The target is an SgcJ/EcaC family oxidoreductase from Occultella kanbiaonis, or possibly one domain of it: MSQTSHTNAEPDLAGLDEYFADLREAWASGDARRYADLFTQDATYVIFAGIASVGRDAIARDHEPVLTKWQRGTRMSMNVLERRVLAPGVVSVLTEGGIGKGARLPLDKLQTFTLVRTADGWRCAAFQNTKRNRLFVAMNARAMRKLKGRG

The starting design is a 92-residue minibinder: QVEISAEELLKFLESFAKQLQDEAAFIFVERFKRRVEARREEKGGGEAKVEIPKEEAEEVMEQFLRFFKFSPKDDKELAREFLRTFERLLNR

Structure prediction before any mutation:
Amino acid sequence: MSQTSHTNAEPDLAGLDEYFADLREAWASGDARRYADLFTQDATYVIFAGIASVGRDAIARDHEPVLTKWQRGTRMSMNVLERRVLAPGVVSVLTEGGIGKGARLPLDKLQTFTLVRTADGWRCAAFQNTKRNRLFVAMNARAMRKLKGRG
Amino acid sequence: QVEISAEELLKFLESFAKQLQDEAAFIFVERFKRRVEARREEKGGGEAKVEIPKEEAEEVMEQFLRFFKFSPKDDKELAREFLRTFERLLNR
């Protein structure tokens, strides 16, 4: 039996790479409404240290000064770590990423996107990130080496 | 009844948000700025000065402190500088 399942394969992820390209381009453009339009009307946007923007309008309002002043001229980095189809038209995406300038962009956040397919393409219904702790990451790597060494 | 300048607290928070360079810290500061502006409008707008109770300033400081990382040495030293600077603001 060599057939591939259609329900959890490439067709269920069609347009996803383009969604993330659009997200990065919206950030770089400095247009908070364009950025917020990539989220659903009732989306939750939760970032490090417990800041939550609830709803597309709140996301736009919170990001207007970020994109036009505080982090103007920055770009978003992103590596997709995992994609999981949760249901038809619903995908969970785990990424690492960051915001910065210059040739080497940071990858200091772990991020989860819950994406839903709408008539107008993919939109994010829930976003959450956390900031990496370099000491915690090193401690986890040491712990994993000990587990692998148990035999 | 101790009150401090909301404008001075805002400048203080902006300075540390610039050092943190974090989306969350920037959003927090801009939300605080909007809260100060709303109170200024309640006082008639324009050049009106806004003062806030010490207890409210301490709450804002405690919330902002969450944005510092405590693992890298630079983040711990920045958090200590933040606390020292805030103490001076309260004692003016």
């Amino acid at each position: 039996m060599s057939q591939t399942s259609h329900t959890n394969a490439e067709p269920d992820l069609a347009g996803l790479d383009e969604y993330f390209a659009d997200l990065r381009e919206a950030w770089a453009s400095g247009d908070a409404r364009r950025y917020a339009d990539l989220f659903t009307q009732d989306a939750t946007y939760v970032i490090f240290a417990g800041i939550a923007s609830v709803g597309r309008d709140a996301i736009a309002r919170d990001h207007e000064p970020v994109l036009t002043k505080w982090q103007r001229g920055t770009r978003m980095s992103m590596n997709v770590l995992e994609r999981r189809v949760l249901a038809p038209g619903v995908v969970s995406v785990l990424t690492e990423g960051g915001i910065g300038k210059g040739a080497r962009l940071p990858l200091d956040k772990l991020q989860t996107f819950t994406l839903v397919r709408t008539a107008d393409g993919w939109r994010c219904a829930a976003f959450q990130n956390t900031k990496r702790n370099r000491l915690f990451v090193a401690m986890n790597a040491r712990a994993m080496r000990k587990l692998k060494g148990r035999g | 009844q101790v009150e401090i300048s909301a404008e001075e607290l805002l400048k203080f928070l902006e300075s540390f948000a610039k050092q943190l360079q974090d989306e969350a810290a920037f959003i927090f500061v801009e939300r605080f700025k909007r809260r100060v502006e709303a109170r200024r409008e309640e006082k008639g707008g324009g050049e009106a000065k806004v003062e806030i109770p010490k207890e409210e300033a301490e709450e804002v400081m405690e919330q902002f402190l969450r944005f510092f990382k405590f693992s890298p040495k630079d983040d711990k030293e920045l958090a200590r500088e933040f606390l020292r600077t805030f103490e001076r603001l309260l004692n003016r």

The target's site combines a hydrophobic stretch, Ile47 to Ile51, with a helical surface bearing Asp62, Lys69 and Trp70. The binder meets it mainly through helix 2, supported by helices 1 and 3. Nothing here is measured; all structures and outcomes are predicted. Each variant is made from, and compared with, the incumbent, the best design so far.

## Variant 1: Phe26→Asp

Phe26→Asp is tried, and modelled binding drops sharply. In helix 2, the phenylalanine rests against target Trp70 and Gln71. With aspartate, the binder cannot be placed reliably, probably because a small, charged group cannot replace the ring's broad nonpolar surface.

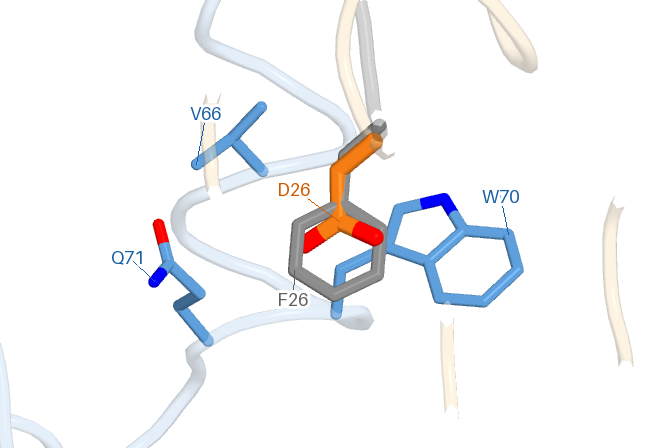
Phe26→Asp, overlaid on the earlier pose, with the old side chain gray, the new one orange, and target Val66, Trp70 and Gln71 blue. Here and below, any dashes link polar atoms that lie close in one sampled model; the text goes by what most predictions agree on, which may be fewer bonds.

## Variant 2: Lys18→Val

Lys18→Val, in helix 1, has a roughly neutral influence on predicted binding. Either side chain touches target Trp70, suggesting that this contact needs no positive charge. The incumbent stays.

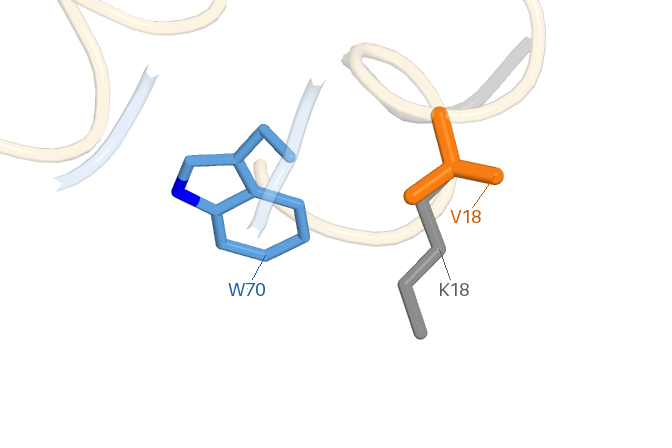
Lys18→Val beside target Trp70.

## Variant 3: Phe64→Met and Ser71→Leu

Following Phe64→Met and Ser71→Leu, the target is predicted to be bound better, and both mutations carry forward. Position 64, in helix 3, has no steady target contact before or after, while loop position 71 loses a marginal one with target Asn133.

Elsewhere, binder Asp22 switches its salt bridge from target Lys131 to Lys109, binder Glu23 settles against target Tyr45, and binder Gln63 hydrogen-bonds to the backbone of target Ala49. The benefit seems indirect, and neither mutation can be credited alone.

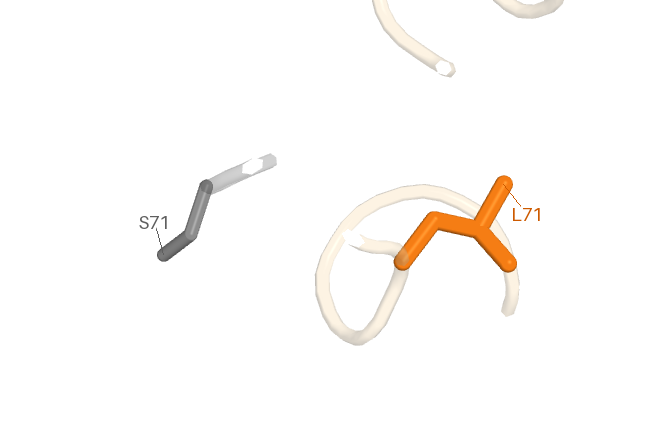
Ser71→Leu, with the old binder overlaid on the new pose and no target residue close enough to draw.

## Variant 4: Glu23→Pro

As for Glu23→Pro, the binder ends up with poorer predicted binding. Glutamate, at the start of helix 2, hydrogen-bonds to target Tyr45 and His63. Proline still touches target Trp27 but cannot make those bonds, and binder Ile27 and Phe28 lose contact with target Ile51, suggesting that the helix sits differently.

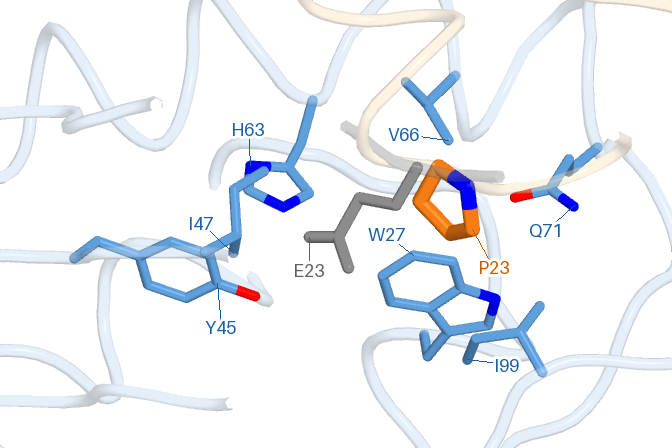
Glu23→Pro among target Trp27, Tyr45, His63 and Gln71.

## Variant 5: Gln21→Asp

With Gln21→Asp applied, predicted binding is enhanced, making this the incumbent. The loop glutamine only grazes target Gln71, and aspartate has no steady target partner. However, binder Glu14 gains a salt bridge to target Lys69, and binder Ala17 meets target Trp70. Aspartate may favor a loop shape that brings helix 1 closer.

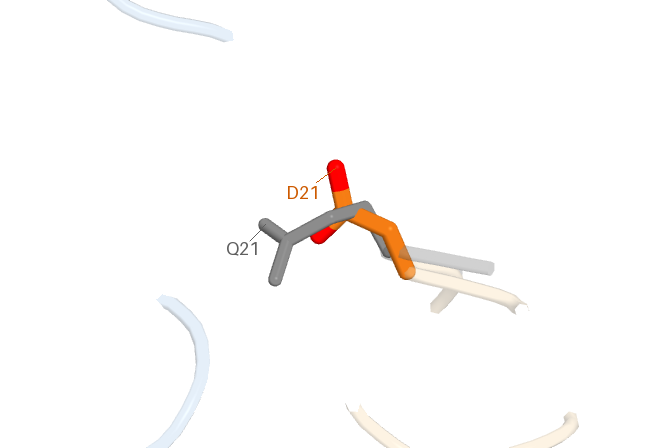
Gln21→Asp, with no target residue close enough to draw.

## Variant 6: Asp22→Val and Phe26→Tyr

If Asp22→Val and Phe26→Tyr are made, binding is expected to be far poorer. Valine keeps the loop's contact with target Phe48 but forfeits the salt bridge to target Lys109. Tyrosine still meets target Trp70 and Gln71, though its hydroxyl may be awkward to bury. Either mutation could be responsible.

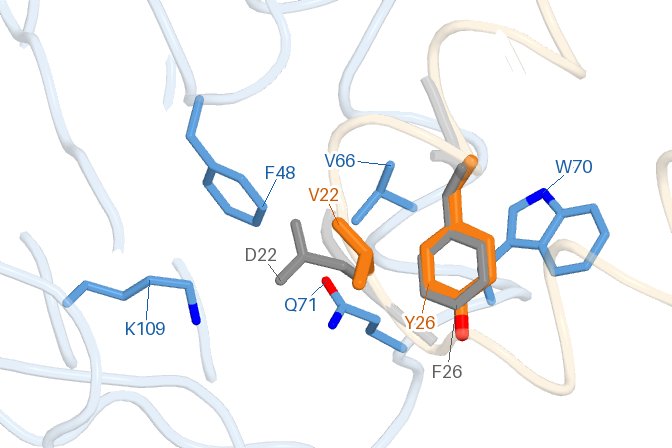
Asp22→Val and Phe26→Tyr with target Phe48, Trp70, Gln71 and Lys109.

## Variant 7: Ala24→Val and Ile27→Gln

Ala24→Val and Ile27→Gln are tried together, and modelled binding falls steeply. In the incumbent, Ala24 nestles against target Ile47, Phe48 and Ile51, while binder Ile27 lies against target Ile51 and Asp62. The variant has no dependable placement. Crowding at 24, buried polarity at 27, or both could spoil this largely hydrophobic fit.

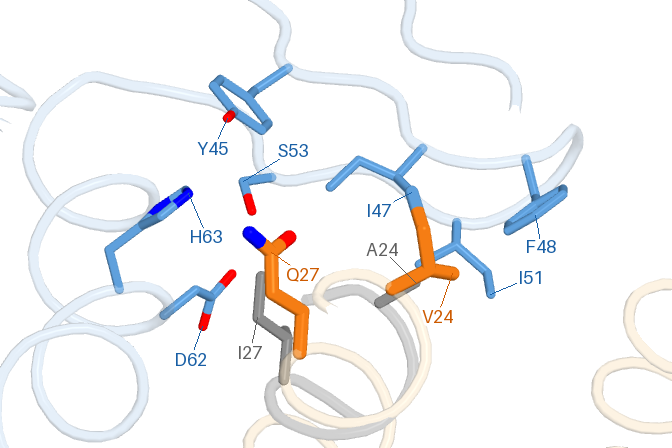
Ala24→Val and Ile27→Gln with target Ile47, Phe48, Ile51 and Asp62.

## Variant 8: Phe26→Leu and Phe67→Met

Phe26→Leu with Phe67→Met disfavors predicted binding. Leucine still touches target Trp70 and Gln71, and methionine, in helix 3, still touches target Ala49 and Ile51. Yet the helix 1 contacts gained in variant 5 disappear. One or both rings may position the binder better than these aliphatic replacements.

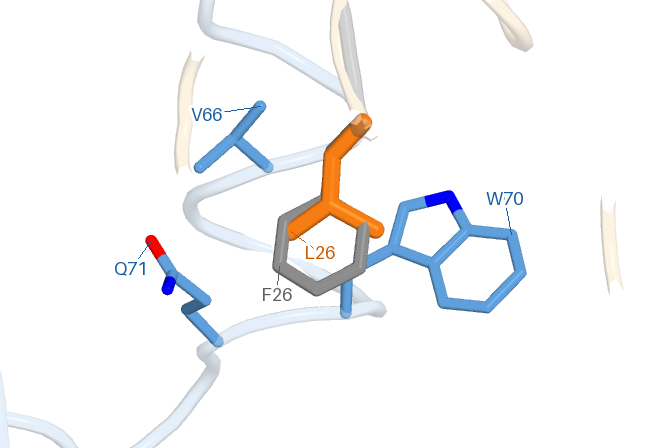
Phe26→Leu beside target Val66, Trp70 and Gln71.

## Variant 9: Ala17→Val and Glu30→Leu

Following Ala17→Val and Glu30→Leu, the target is predicted to be bound far worse. Both original residues touch target Trp70, and binder Glu30 also hydrogen-bonds to it and pairs with target Lys69. Leucine can make neither polar interaction, and valine may crowd the tryptophan, which could explain why no reliable bound arrangement emerges.

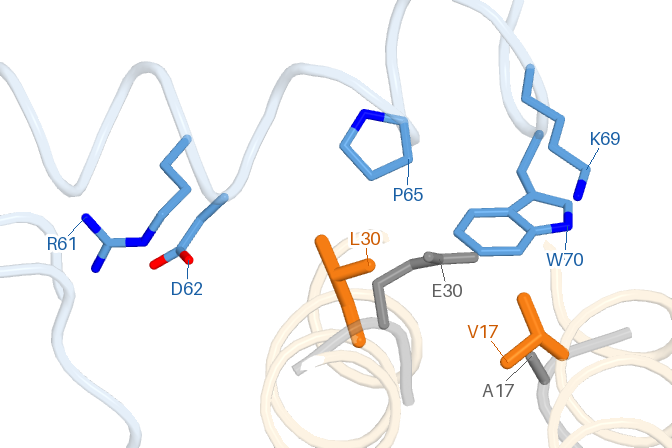
Ala17→Val and Glu30→Leu with target Pro65, Lys69 and Trp70.

## Variant 10: Glu23→Thr and Leu78→Asp

As for Glu23→Thr and Leu78→Asp, predicted binding ends up about the same, and neither is kept. Threonine gives up hydrogen bonds to target Tyr45 and His63 but forms one to target Gln71 and touches target Val66, which may compensate. Position 78, in helix 4, makes no steady target contact either way.

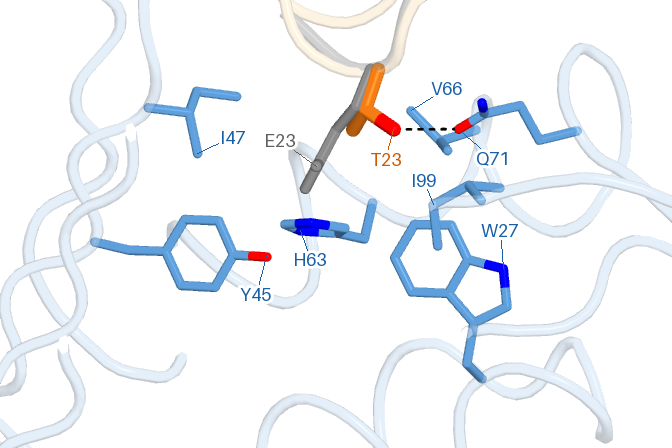
Glu23→Thr among target Tyr45, His63, Val66 and Gln71.

## Variant 11: Glu30→Met and Phe70→Trp

With Glu30→Met and Phe70→Trp applied, predicted binding is reduced. Methionine preserves packing against target Pro65 and Trp70 but lacks glutamate's salt bridge and hydrogen bond. In helix 3, the binder's new tryptophan still meets target Phe48 and Lys131 but no longer Ala49. The missing polar interactions are a plausible cause, though not an isolated one.

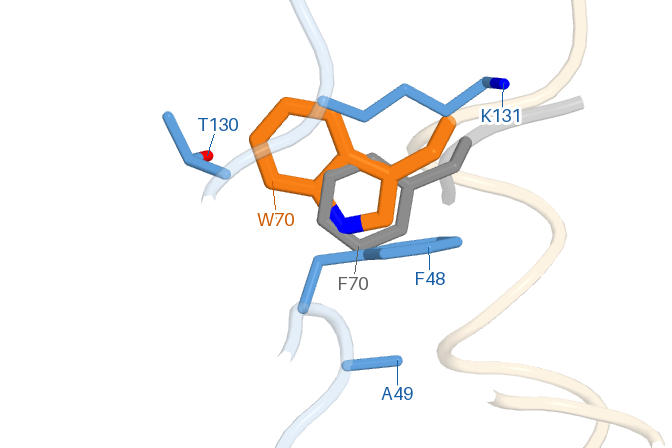
Binder Phe70→Trp beside target Phe48, Ala49 and Lys131.

## Variant 12: Phe70→Leu

If Phe70→Leu is made, binding is expected to be comparable, so the incumbent stands. Leucine loses contact with target Lys131 but still covers target Phe48 and Ala49, suggesting that an aliphatic side chain suffices here.

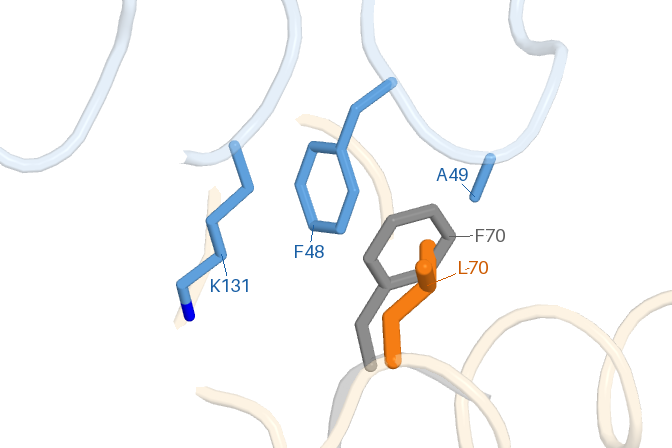
Phe70→Leu beside target Phe48, Ala49 and Lys131.

## Variant 13: Leu10→Ile

Leu10→Ile is tried, and modelled binding holds steady. Neither side chain at this helix 1 position steadily engages the target, and gains and losses elsewhere may cancel. The mutation is not kept.

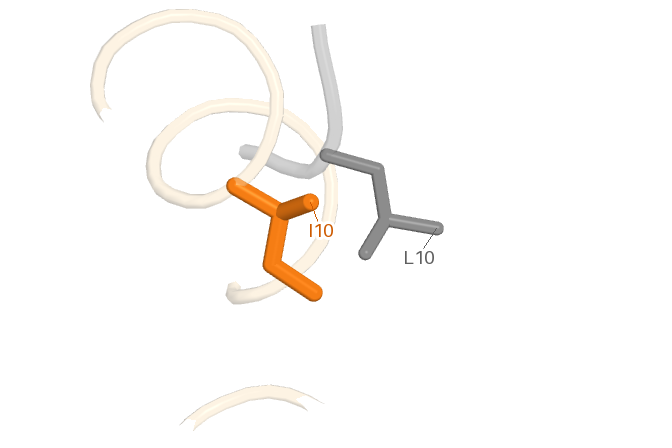
Leu10→Ile, with no target residue close enough to draw.

## Variant 14: Glu23→Arg and Ile27→Trp

Glu23→Arg with Ile27→Trp strongly disfavors predicted binding. The binder's placement becomes uncertain, so only the old contacts offer clues. Arginine may not fit where glutamate bonds to target Tyr45 and His63, and tryptophan may overfill the space by target Ile51 and Asp62.

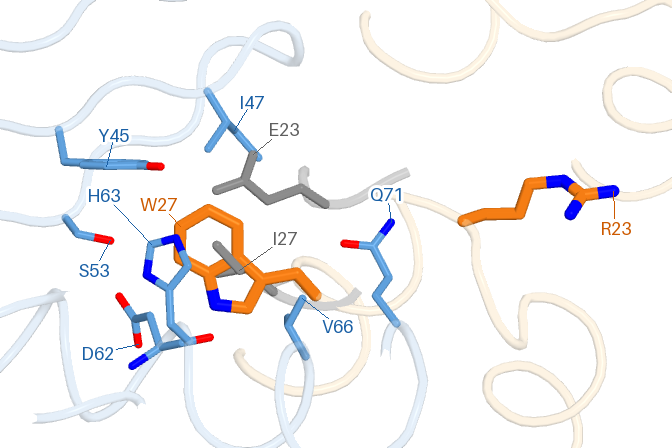
Glu23→Arg and Ile27→Trp with target Tyr45, Ile47, Asp62 and His63.

## Variant 15: Ile27→Val

Following Ile27→Val, the target is predicted to be bound about as well as by the incumbent, which stays. Valine retains the contacts with target Ile51 and Asp62, so a slightly smaller branched side chain appears adequate.

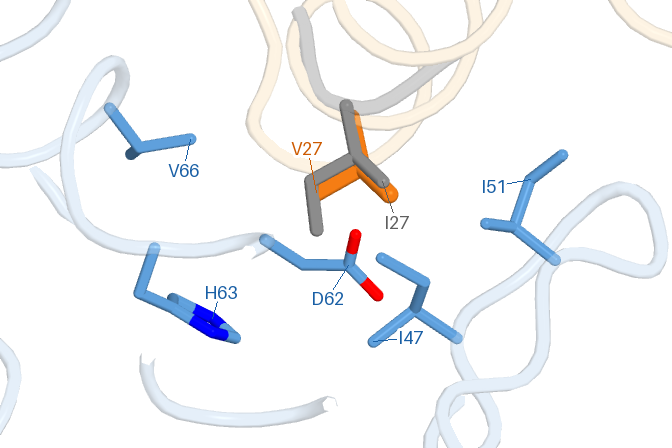
Ile27→Val among target Ile47, Ile51 and Asp62.

## Variant 16: Ile27→His and Glu30→Val

As for Ile27→His and Glu30→Val, predicted binding ends up far worse. No trustworthy complex emerges. Histidine would put a polar ring against target Ile51, while valine cannot reproduce glutamate's bonds to target Lys69 and Trp70. Their separate effects are unknown.

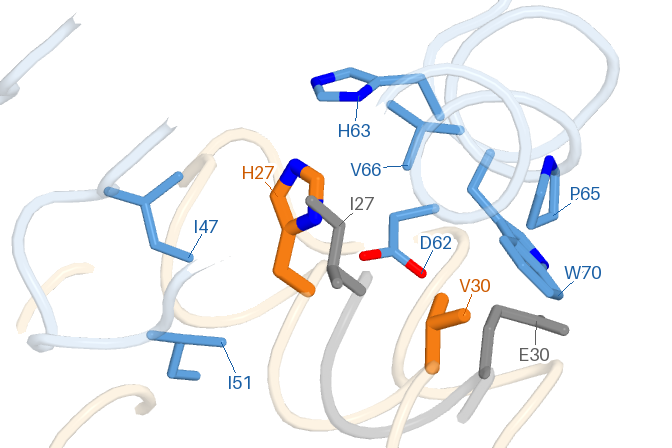
Ile27→His and Glu30→Val with target Ile51, Asp62, Pro65 and Trp70.

## What this target wants

The best design overall is variant 5, carrying Gln21→Asp, Phe64→Met and Ser71→Leu: QVEISAEELLKFLESFAKQLDDEAAFIFVERFKRRVEARREEKGGGEAKVEIPKEEAEEVMEQMLRFFKFLPKDDKELAREFLRTFERLLNR

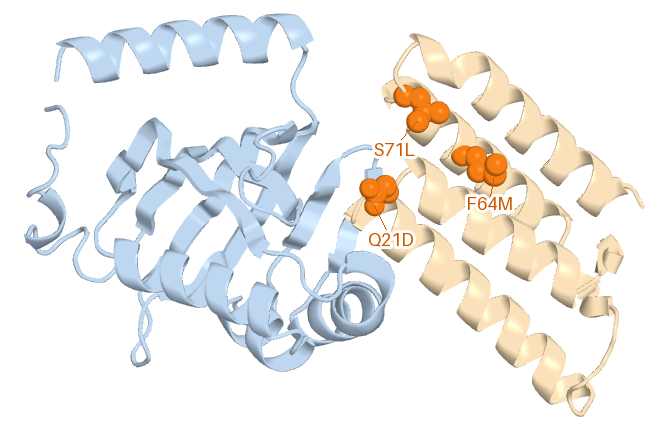
The final complex, with the target pale blue, the binder pale orange and side chains changed from the start as orange spheres.

The predictions favor preserving the nonpolar center of binder helix 2: a small alanine at 24, phenylalanine at 26 against target Trp70, and isoleucine or valine at 27 against target Ile51. Around it, they favor hydrogen-bonding glutamate or threonine at 23, glutamate at 30 for target Lys69 and Trp70, and aspartate at 22 for target Lys109. In helix 3, binder Phe67 and either phenylalanine or leucine at 70 cover the target's hydrophobic stretch.

They disfavor aspartate at 26 and proline at 23. Less certainly, because the evidence comes from paired mutations, they also disfavor bulky or polar residues at 27, nonpolar ones at 22 or 30, arginine at 23, and extra bulk at 17 or 24. Both predicted gains come from mutations without steady target contacts, suggesting that this interface benefits from keeping its central side chains and adjusting the residues that position them.